# Fitting a minibinder to a phage XkdN-like protein

An exposed beta strand offers backbone hydrogen bonds to a partner that can line up beside it. On this phage XkdN-like protein from Paenibacillus, such a strand lies next to a helix, on a surface that mixes hydrophobic and charged side chains. The chemical problem is to cover the oily groups without stranding the charges away from water.

The target sequence, possibly one domain of the protein: MKKDNEPIQSETLLANETDILRGLLDAAANTEGERQLIEIARKGKVFFRFSIRPLAEAEYNACRDKATKYKKNRRLGGIKMPDDTDTARYRSYLIYEATVPEDQQKVWNNKAAWDQLNVISGVQLIDKVLLPGEKDAIIEQIDRLSGYDLDDDESSEAEEVIKN

The starting minibinder, 73 residues long: EEEVEEVEGEGGEVVEVYLYEFEDGSAILTFIFPRGDSAVIVRSRLPAASARRRVRRFRRTSRRRYRLRIYRQ

Modelled complex:
Amino acid sequence: MKKDNEPIQSETLLANETDILRGLLDAAANTEGERQLIEIARKGKVFFRFSIRPLAEAEYNACRDKATKYKKNRRLGGIKMPDDTDTARYRSYLIYEATVPEDQQKVWNNKAAWDQLNVISGVQLIDKVLLPGEKDAIIEQIDRLSGYDLDDDESSEAEEVIKN
Amino acid sequence: EEEVEEVEGEGGEVVEVYLYEFEDGSAILTFIFPRGDSAVIVRSRLPAASARRRVRRFRRTSRRRYRLRIYRQ
Repeated sequence: MKKDNEPIQSETLLANETDILRGLLDAAANTEGERQLIEIARKGKVFFRFSIRPLAEAEYNACRDKATKYKKNRRLGGIKMPDDTDTARYRSYLIYEATVPEDQQKVWNNKAAWDQLNVISGVQLIDKVLLPGEKDAIIEQIDRLSGYDLDDDESSEAEEVIKN
Repeated sequence: EEEVEEVEGEGGEVVEVYLYEFEDGSAILTFIFPRGDSAVIVRSRLPAASARRRVRRFRRTSRRRYRLRIYRQ
């Protein structure tokens, strides 16, 4: 029952302020620590692989901003309002941002690939080499890592503390 | 030891799910998402209990046809 938390919670907060800070820091680190290996296979052969990490809400928003065109709204004093979001670019920004830094460098920022495929950024390389269905599957995994629909998997942070 | 489950879905190609559980309590969980001639393969190494929870969530939320194979040592 949750009612017994109210009086204990007040005294616990006063007596254990550093425990609250540690819990917040642990939660932040847990969000950033999990990785999954993604392999792209076609016609029975693995072409390349990269690892992804969870994204924070700010990172999703930044990816959306990069793919969104804005117009001023004259009725609201010239405040910029979203006008057009390039969904394909948004999806490629998400994949790039969720790729762990070492794999961003090796895979998406591979300069030999840029030269051969005539691109100038990792996001452009993603656009050239991933099929739309592959992007969908990768983004579904990014979303799962980032806390969407993970109630059963990582709701047990206290259990993980026991295991070290 | 091996368990196999196949589930009818709303169509599309069959998602393959492999769960390898080891005696030390760890697991390797693999999803293979087919996309025509290509596939996206997702691999994770995690505690077996966590892997089972992800499989259970996949079962609950997937509208895709899938085949699940579980191997225990």

All structures and outcomes here are computed, and none has been tested by experiment.

At the start, the binder's third strand pairs with target residues Leu37, Glu39 and Ala41. Each design mutates the parent, meaning the best binder so far. Residues belong to the binder unless marked as the target's.

## 1. Tyrosine in place of Ser38, Ile41 and Arg54

On the third strand, Ser38 hydrogen-bonds to target Glu134 and Ile41 pairs with target Glu39. In the helix, Arg54 forms a salt bridge with target Glu34. Which way does binding move?

Result: Predicted binding deteriorates sharply. No reliable pose emerges. Bulky rings may crowd the interface, but no single mutation can be blamed.

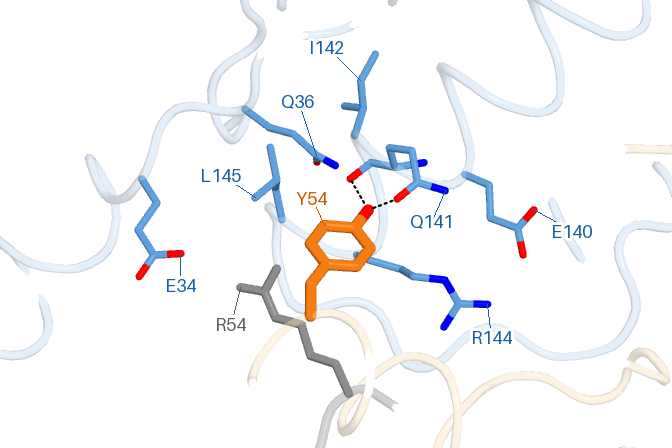
Tyrosine in place of Arg54 near target Glu34 and Arg144, with the old side chain gray, the new one orange and target residues blue. These views use one predicted model apiece and draw its polar contacts as dashes; a bond that most other predictions lack is treated as absent in the text.

## 2. Serine in place of Ile41, leucine in place of Pro47, tyrosine in place of Arg60

Ile41 rests against target Glu39, while Pro47 and Arg60 have no lasting contacts. Is this set a help, a hindrance or neither?

Result: Neither, really, by prediction, so the parent stays. Ser41 keeps the backbone bond without the packing, and Tyr60 grazes target Glu157. The binder shifts, and Arg43 loses its salt bridge to target Glu39. Backbone pairing may be what counts most at position 41.

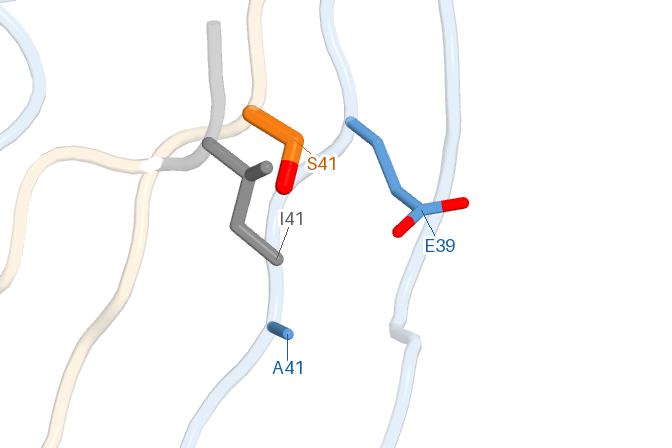
Serine in place of Ile41, beside target Glu39 and Ala41.

## 3. Asparagine in place of Val40 and Pro47, tryptophan in place of Arg57

Val40 reaches from the third strand to Glu134 and Ala137 on the target helix. Pro47 has no steady partner, and Arg57 only brushes the target. Do these mutations enhance affinity, reduce it or leave it alone?

Result: Strongly affinity-reducing, in the model. The binder cannot be placed with confidence. Burying a polar amide at position 40 is a plausible cost, though it is not tested alone.

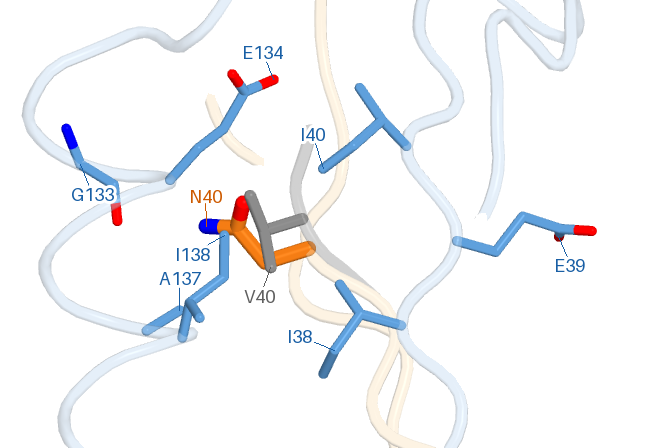
Asparagine in place of Val40, among target Ile40, Glu134 and Ala137.

## 4. Valine in place of Ile41

Ile41 meets target Glu39 through both backbone and side chain. How does binding respond to removing one carbon?

Result: Computed binding deteriorates. Val41 keeps those contacts, while Arg54 ends up near the like charge of target Arg144. Since serine was tolerated in design 2, the local contacts do not explain the loss.

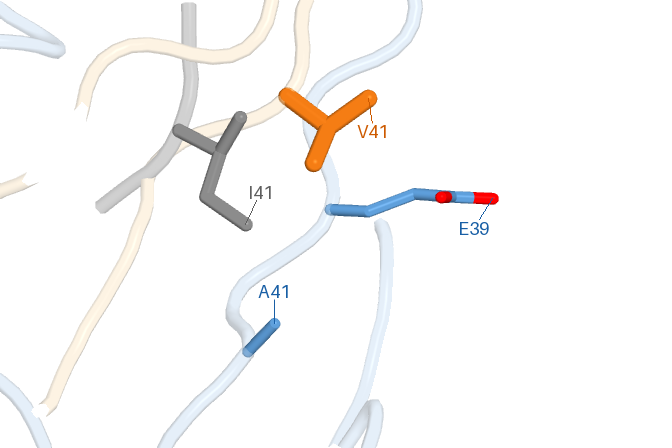
Valine in place of Ile41, beside target Glu39 and Ala41.

## 5. Asparagine in place of Arg35, methionine in place of Arg43, threonine in place of Arg53

Arg35 hydrogen-bonds to the backbone of target Gly133, Arg43 forms a salt bridge with target Glu39, and Arg53 has no stable contact. Does replacing them help or hinder?

Result: A major hindrance, as predicted. With no trustworthy pose to inspect, the cause remains open.

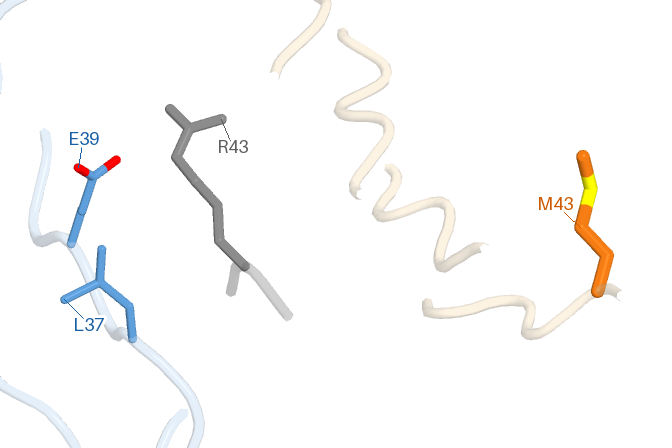
Methionine in place of Arg43, overlaid on the parent's pose near target Leu37 and Glu39.

## 6. Arginine in place of Val40, tyrosine in place of Arg54

Val40 sits against target Glu134 and Ala137, and Arg54 pairs with target Glu34. In which direction does binding go?

Result: Modelled binding deteriorates greatly. No convincing complex forms. Arginine may be too long for valine's niche, but the tyrosine could also contribute.

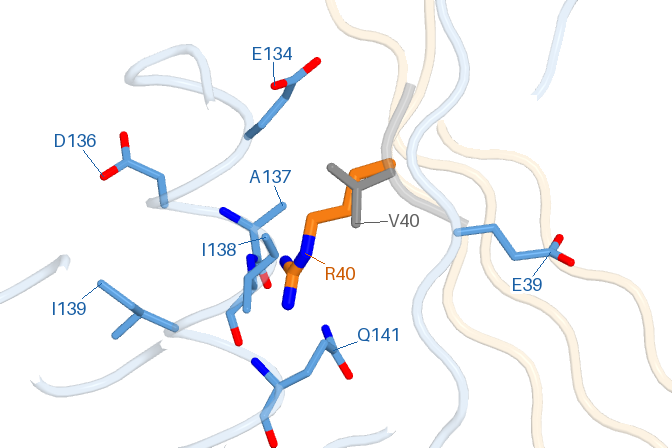
Arginine in place of Val40, overlaid on the parent's pose near target Glu134, Ala137 and Ile138.

## 7. Isoleucine in place of Arg43

Arg43, on the third strand, pairs its backbone with target Leu37 and its charge with target Glu39. How should an uncharged replacement be classed?

Result: Affinity-neutral by prediction, and not carried forward. Ile43 keeps the backbone bond and lies against both target residues, so packing may offset the lost salt bridge.

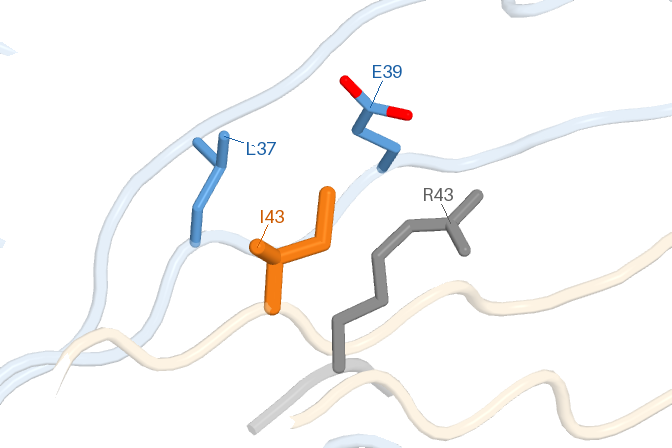
Isoleucine in place of Arg43, beside target Leu37 and Glu39.

## 8. Valine in place of Arg35

From the second strand, Arg35 lies across target Gly133 and Ala137, hydrogen-bonding to the glycine's backbone. Is a short hydrophobic residue a help or a hindrance?

Result: A large predicted help, and this becomes the parent. Val35 nestles against target Gly133 and Glu134. Elsewhere, Ser38 trades packing against target Glu134 for a hydrogen bond to the backbone of target Ala41, Thr61 bonds to target Arg144, and Arg64 forms a salt bridge with target Glu140. Compact, strand-favoring valine probably lets the whole binder seat better.

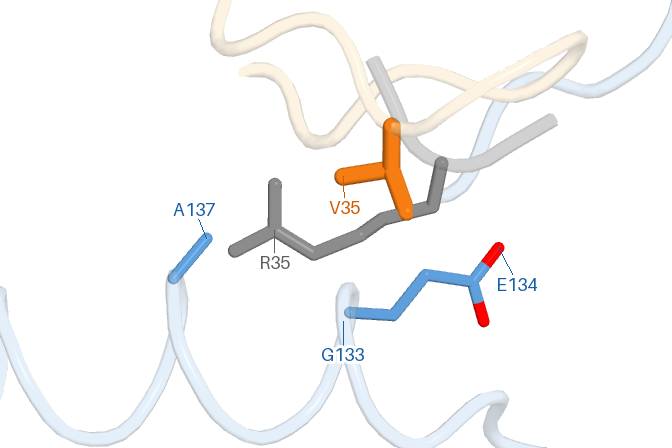
Valine in place of Arg35, near target Gly133, Glu134 and Ala137.

## 9. Leucine in place of Val40, asparagine in place of Thr61

Val40 now touches target Ile40, Glu134 and Ala137, while Thr61 in the helix bonds to target Arg144. What is the effect on affinity?

Result: Affinity-reducing, as computed. Leu40 contacts target Ala137 and Ile138, and Asn61 only skims target Asp149. The pose moves, breaking hydrogen bonds to target Ala41 and Lys43. The larger leucine may lever the strand away, though either mutation could be responsible.

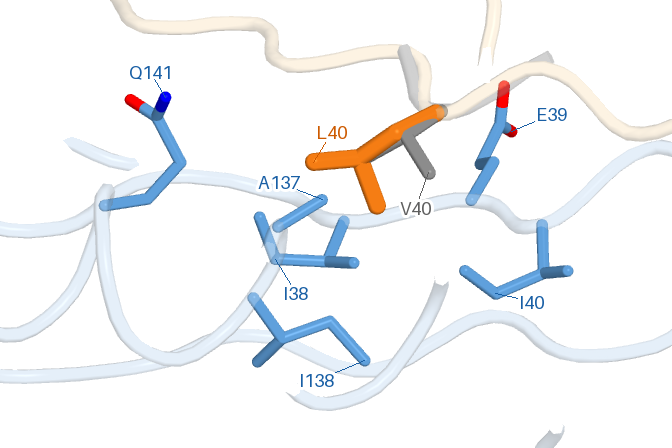
Leucine in place of Val40 near target Ala137 and Ile138, with the parent overlaid on the new pose.

## 10. Isoleucine in place of Val17, proline in place of Glu23, threonine in place of Ser62

Val17 in the first strand and Glu23 in a loop have no steady target contacts, and Ser62 just grazes target Arg144. Does binding change?

Result: Predicted binding improves, and all three mutations carry forward. Only Thr62 reaches the target, lightly, at its Glu140 and Arg144. The contacts do not explain the gain, though proline might stiffen its loop.

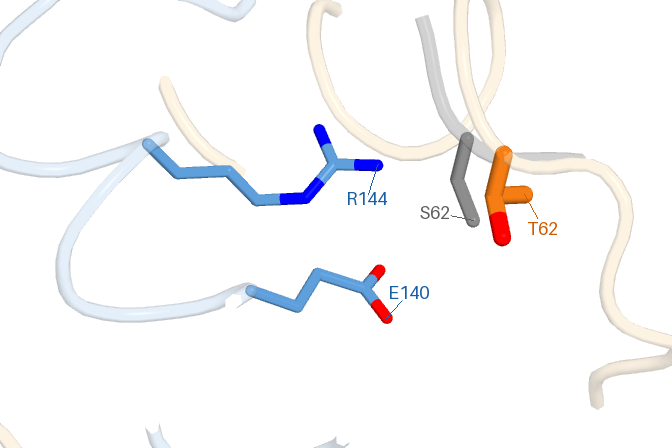
Threonine in place of Ser62, near target Glu140 and Arg144.

## 11. Serine in place of Pro47

Pro47 lies on the third strand, beyond the paired stretch. Help, hindrance or neither?

Result: Neither, the model suggests, and the parent stands. Arg43 gains packing against target Leu37, but Ser47 stays out of contact, which probably explains the indifference.

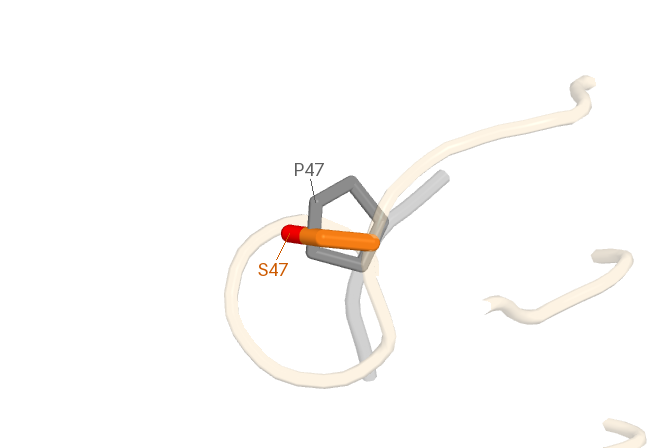
Serine in place of Pro47, with no target residue close enough to draw.

## 12. Asparagine in place of Phe58

Phe58, in the helix, leans on target Arg144. Is a small amide here enhancing, reducing or neutral for affinity?

Result: Strongly affinity-reducing, by prediction. Asn58 hardly reaches that arginine, and Phe33 loses contact with target Ala137. The ring likely gives the arginine a broad surface that asparagine cannot supply.

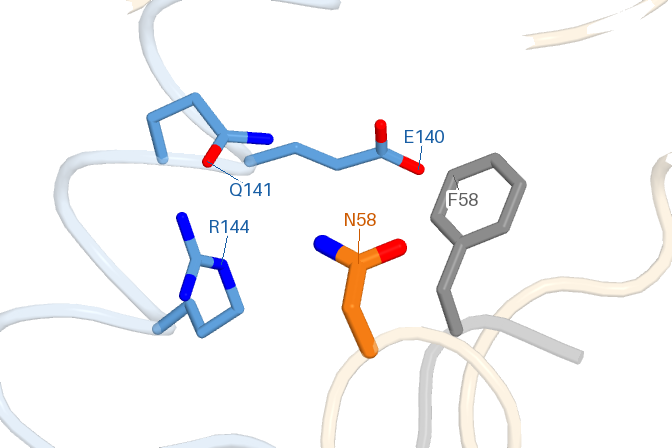
Asparagine in place of Phe58, near target Glu140, Gln141 and Arg144.

## 13. Glutamate in place of Val7, alanine in place of Arg54

Val7 sits in a loop with no target partner, while Arg54 has its salt bridge to target Glu34. Which way does binding shift?

Result: Computed binding improves, giving a new parent. Neither new residue holds a target contact, so that bridge appears dispensable. Removing a positive charge near target Arg144 may help, but the two mutations cannot be separated.

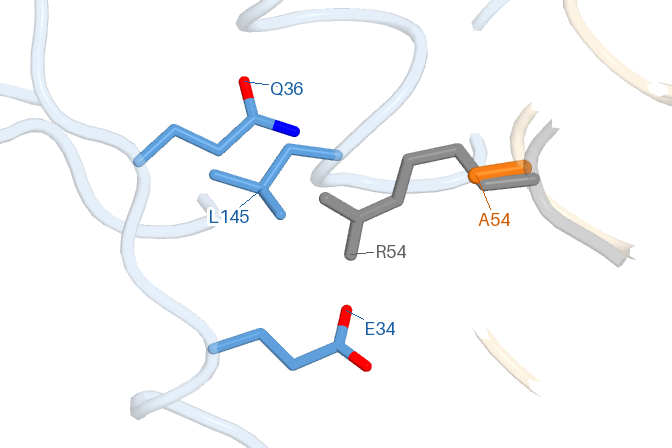
Alanine in place of Arg54, with target Glu34, Gln36 and Leu145.

## 14. Arginine in place of Val40

Val40 still fits among target Ile40, Glu134 and Ala137. What is the verdict on arginine by itself?

Result: A severe predicted hindrance. No dependable pose remains. Despite the target glutamate nearby, the space seems too tight for a long, charged side chain.

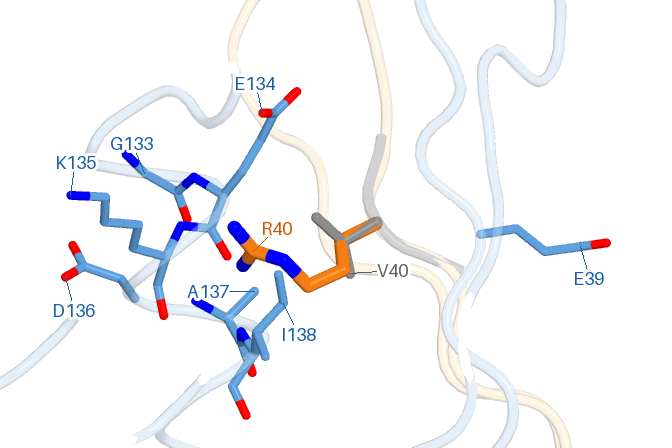
Arginine in place of Val40, overlaid on the parent's pose near target Glu134 and Ala137.

## 15. Tyrosine in place of Arg43, valine in place of Ser44, serine in place of Arg64

Arg43 and Arg64 form salt bridges with target Glu39 and Glu140 respectively, and Ser44 touches target Gln36. Where does this combination leave affinity?

Result: Greatly reduced, in the model. Tyr43 hydrogen-bonds to target Glu39 and meets target Leu21 and Leu37, Val44 keeps the old contact, and Ser64 disengages. The binder shifts, separating Phe58 and Thr61 from target Arg144. The new contacts apparently cannot repay the loosened helix.

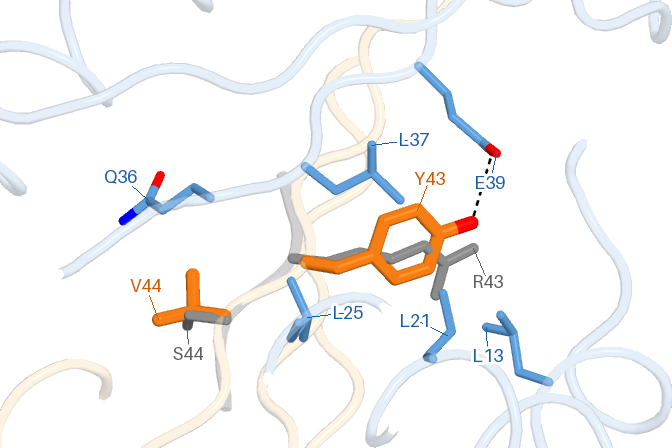
Tyrosine in place of Arg43 and valine in place of Ser44 near target Gln36, Leu37 and Glu39, with the parent overlaid on the new pose.

## 16. Tyrosine in place of Ile41, glutamine in place of Phe58, tryptophan in place of Thr61

Ile41 pairs with target Glu39. Phe58 and Thr61 hold target Arg144, and Thr61 also touches target Asp149. Does binding rise or fall?

Result: Predicted binding falls steeply. The binder finds no credible placement. Losing the Phe58 ring may suffice, as design 12 suggests, and the added bulk could compound it.

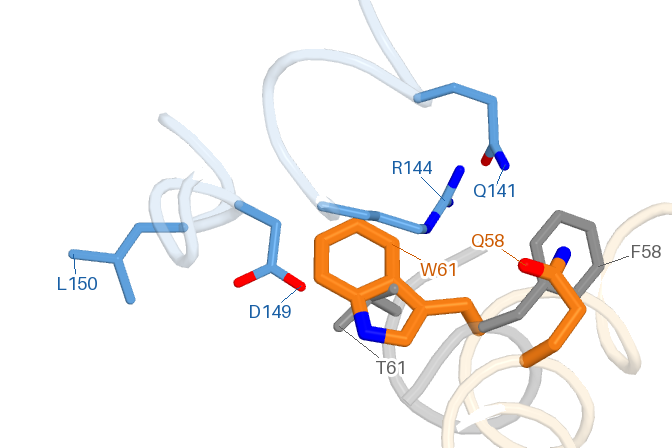
Tryptophan in place of Thr61 and glutamine in place of Phe58, overlaid on the parent's pose near target Arg144 and Asp149.

## 17. Histidine in place of Val42, tyrosine in place of Thr62

Val42, on the third strand, tucks among target Gln36, Ile38 and Gln141, while Thr62 brushes target Arg144. Do larger residues help or hinder?

Result: A large hindrance, as computed. His42 hydrogen-bonds to both glutamines, and Tyr62 grazes target Glu140. Arg65 and Tyr66 take over that glutamate from Arg64, and Thr61 loses its bond to target Arg144. Burying polar histidine may cost more than its bonds return, though the tyrosine is also a suspect.

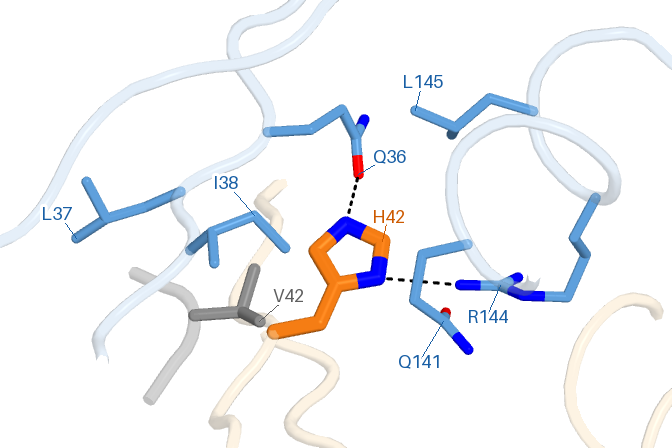
Histidine in place of Val42, among target Gln36, Ile38 and Gln141.

## 18. Tryptophan in place of Phe31, valine in place of Thr61

Phe31, on the second strand, skims target Gln141, and Thr61 engages target Arg144 and Asp149. How does this pair affect affinity?

Result: Strongly affinity-reducing, by prediction. Trp31 makes only glancing contact with target Gln141 and Arg144, and Val61 has no steady partner. Valine resembles threonine in shape but lacks its hydroxyl, so the lost hydrogen bond may matter, as may tryptophan's bulk.

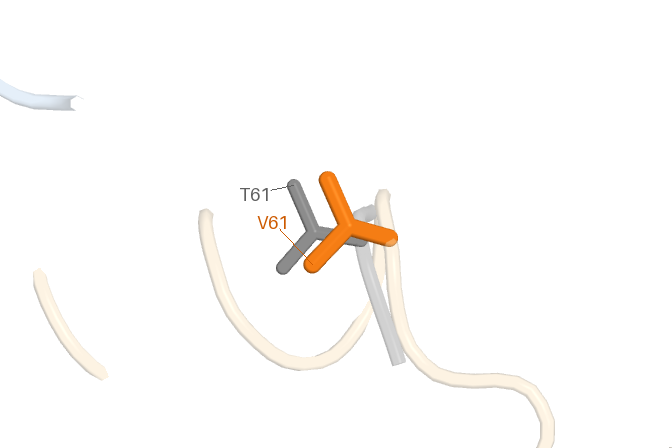
Valine in place of Thr61, with the parent overlaid on the new pose and no target residue close enough to draw.

## What this target wants

The best binder is design 13, with a confidently modelled interface and far better predicted binding than the start. It carries Glu7, Ile17, Pro23, Val35, Ala54 and Thr62.

Its sequence: EEEVEEEEGEGGEVVEIYLYEFPDGSAILTFIFPVGDSAVIVRSRLPAASARRAVRRFRRTTRRRYRLRIYRQ

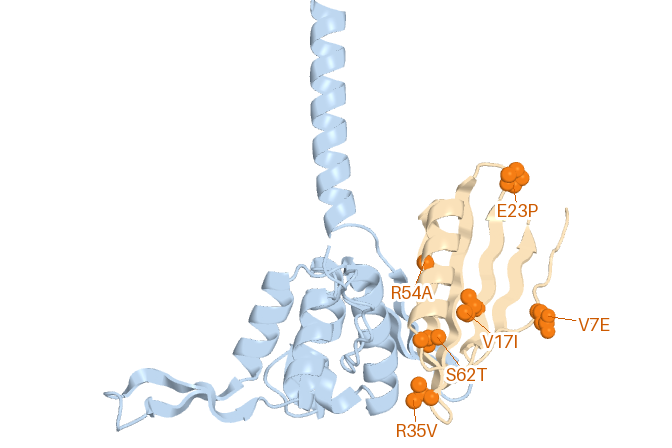
The final complex, with the target pale blue, the binder pale orange and side chains that differ from the start as orange spheres.

The predictions favor backbone pairing from binder positions 37, 39, 41 and 43 to target Lys43, Ala41, Glu39 and Leu37, supported by hydrogen bonds from Ser38. Alongside, they favor compact hydrophobic residues, with Val35, Val40 and Val42 joining Phe33 against the target helix. Val35 is the only gain traced to a single mutation.

Around the binder's helix, they favor a ring at 58 and probably a hydroxyl at 61, both facing target Arg144. Arg57 and Arg64 add salt bridges to target Asp149 and Glu140, whereas the bridges from positions 43 and 54 look expendable.

The clearest things to avoid, by prediction, are arginine at 40 and a small polar residue at 58. Designs with several mutations also caution against bulky or polar replacements for Val40 and Val42, and against gaining contacts at the price of the grip on target Arg144.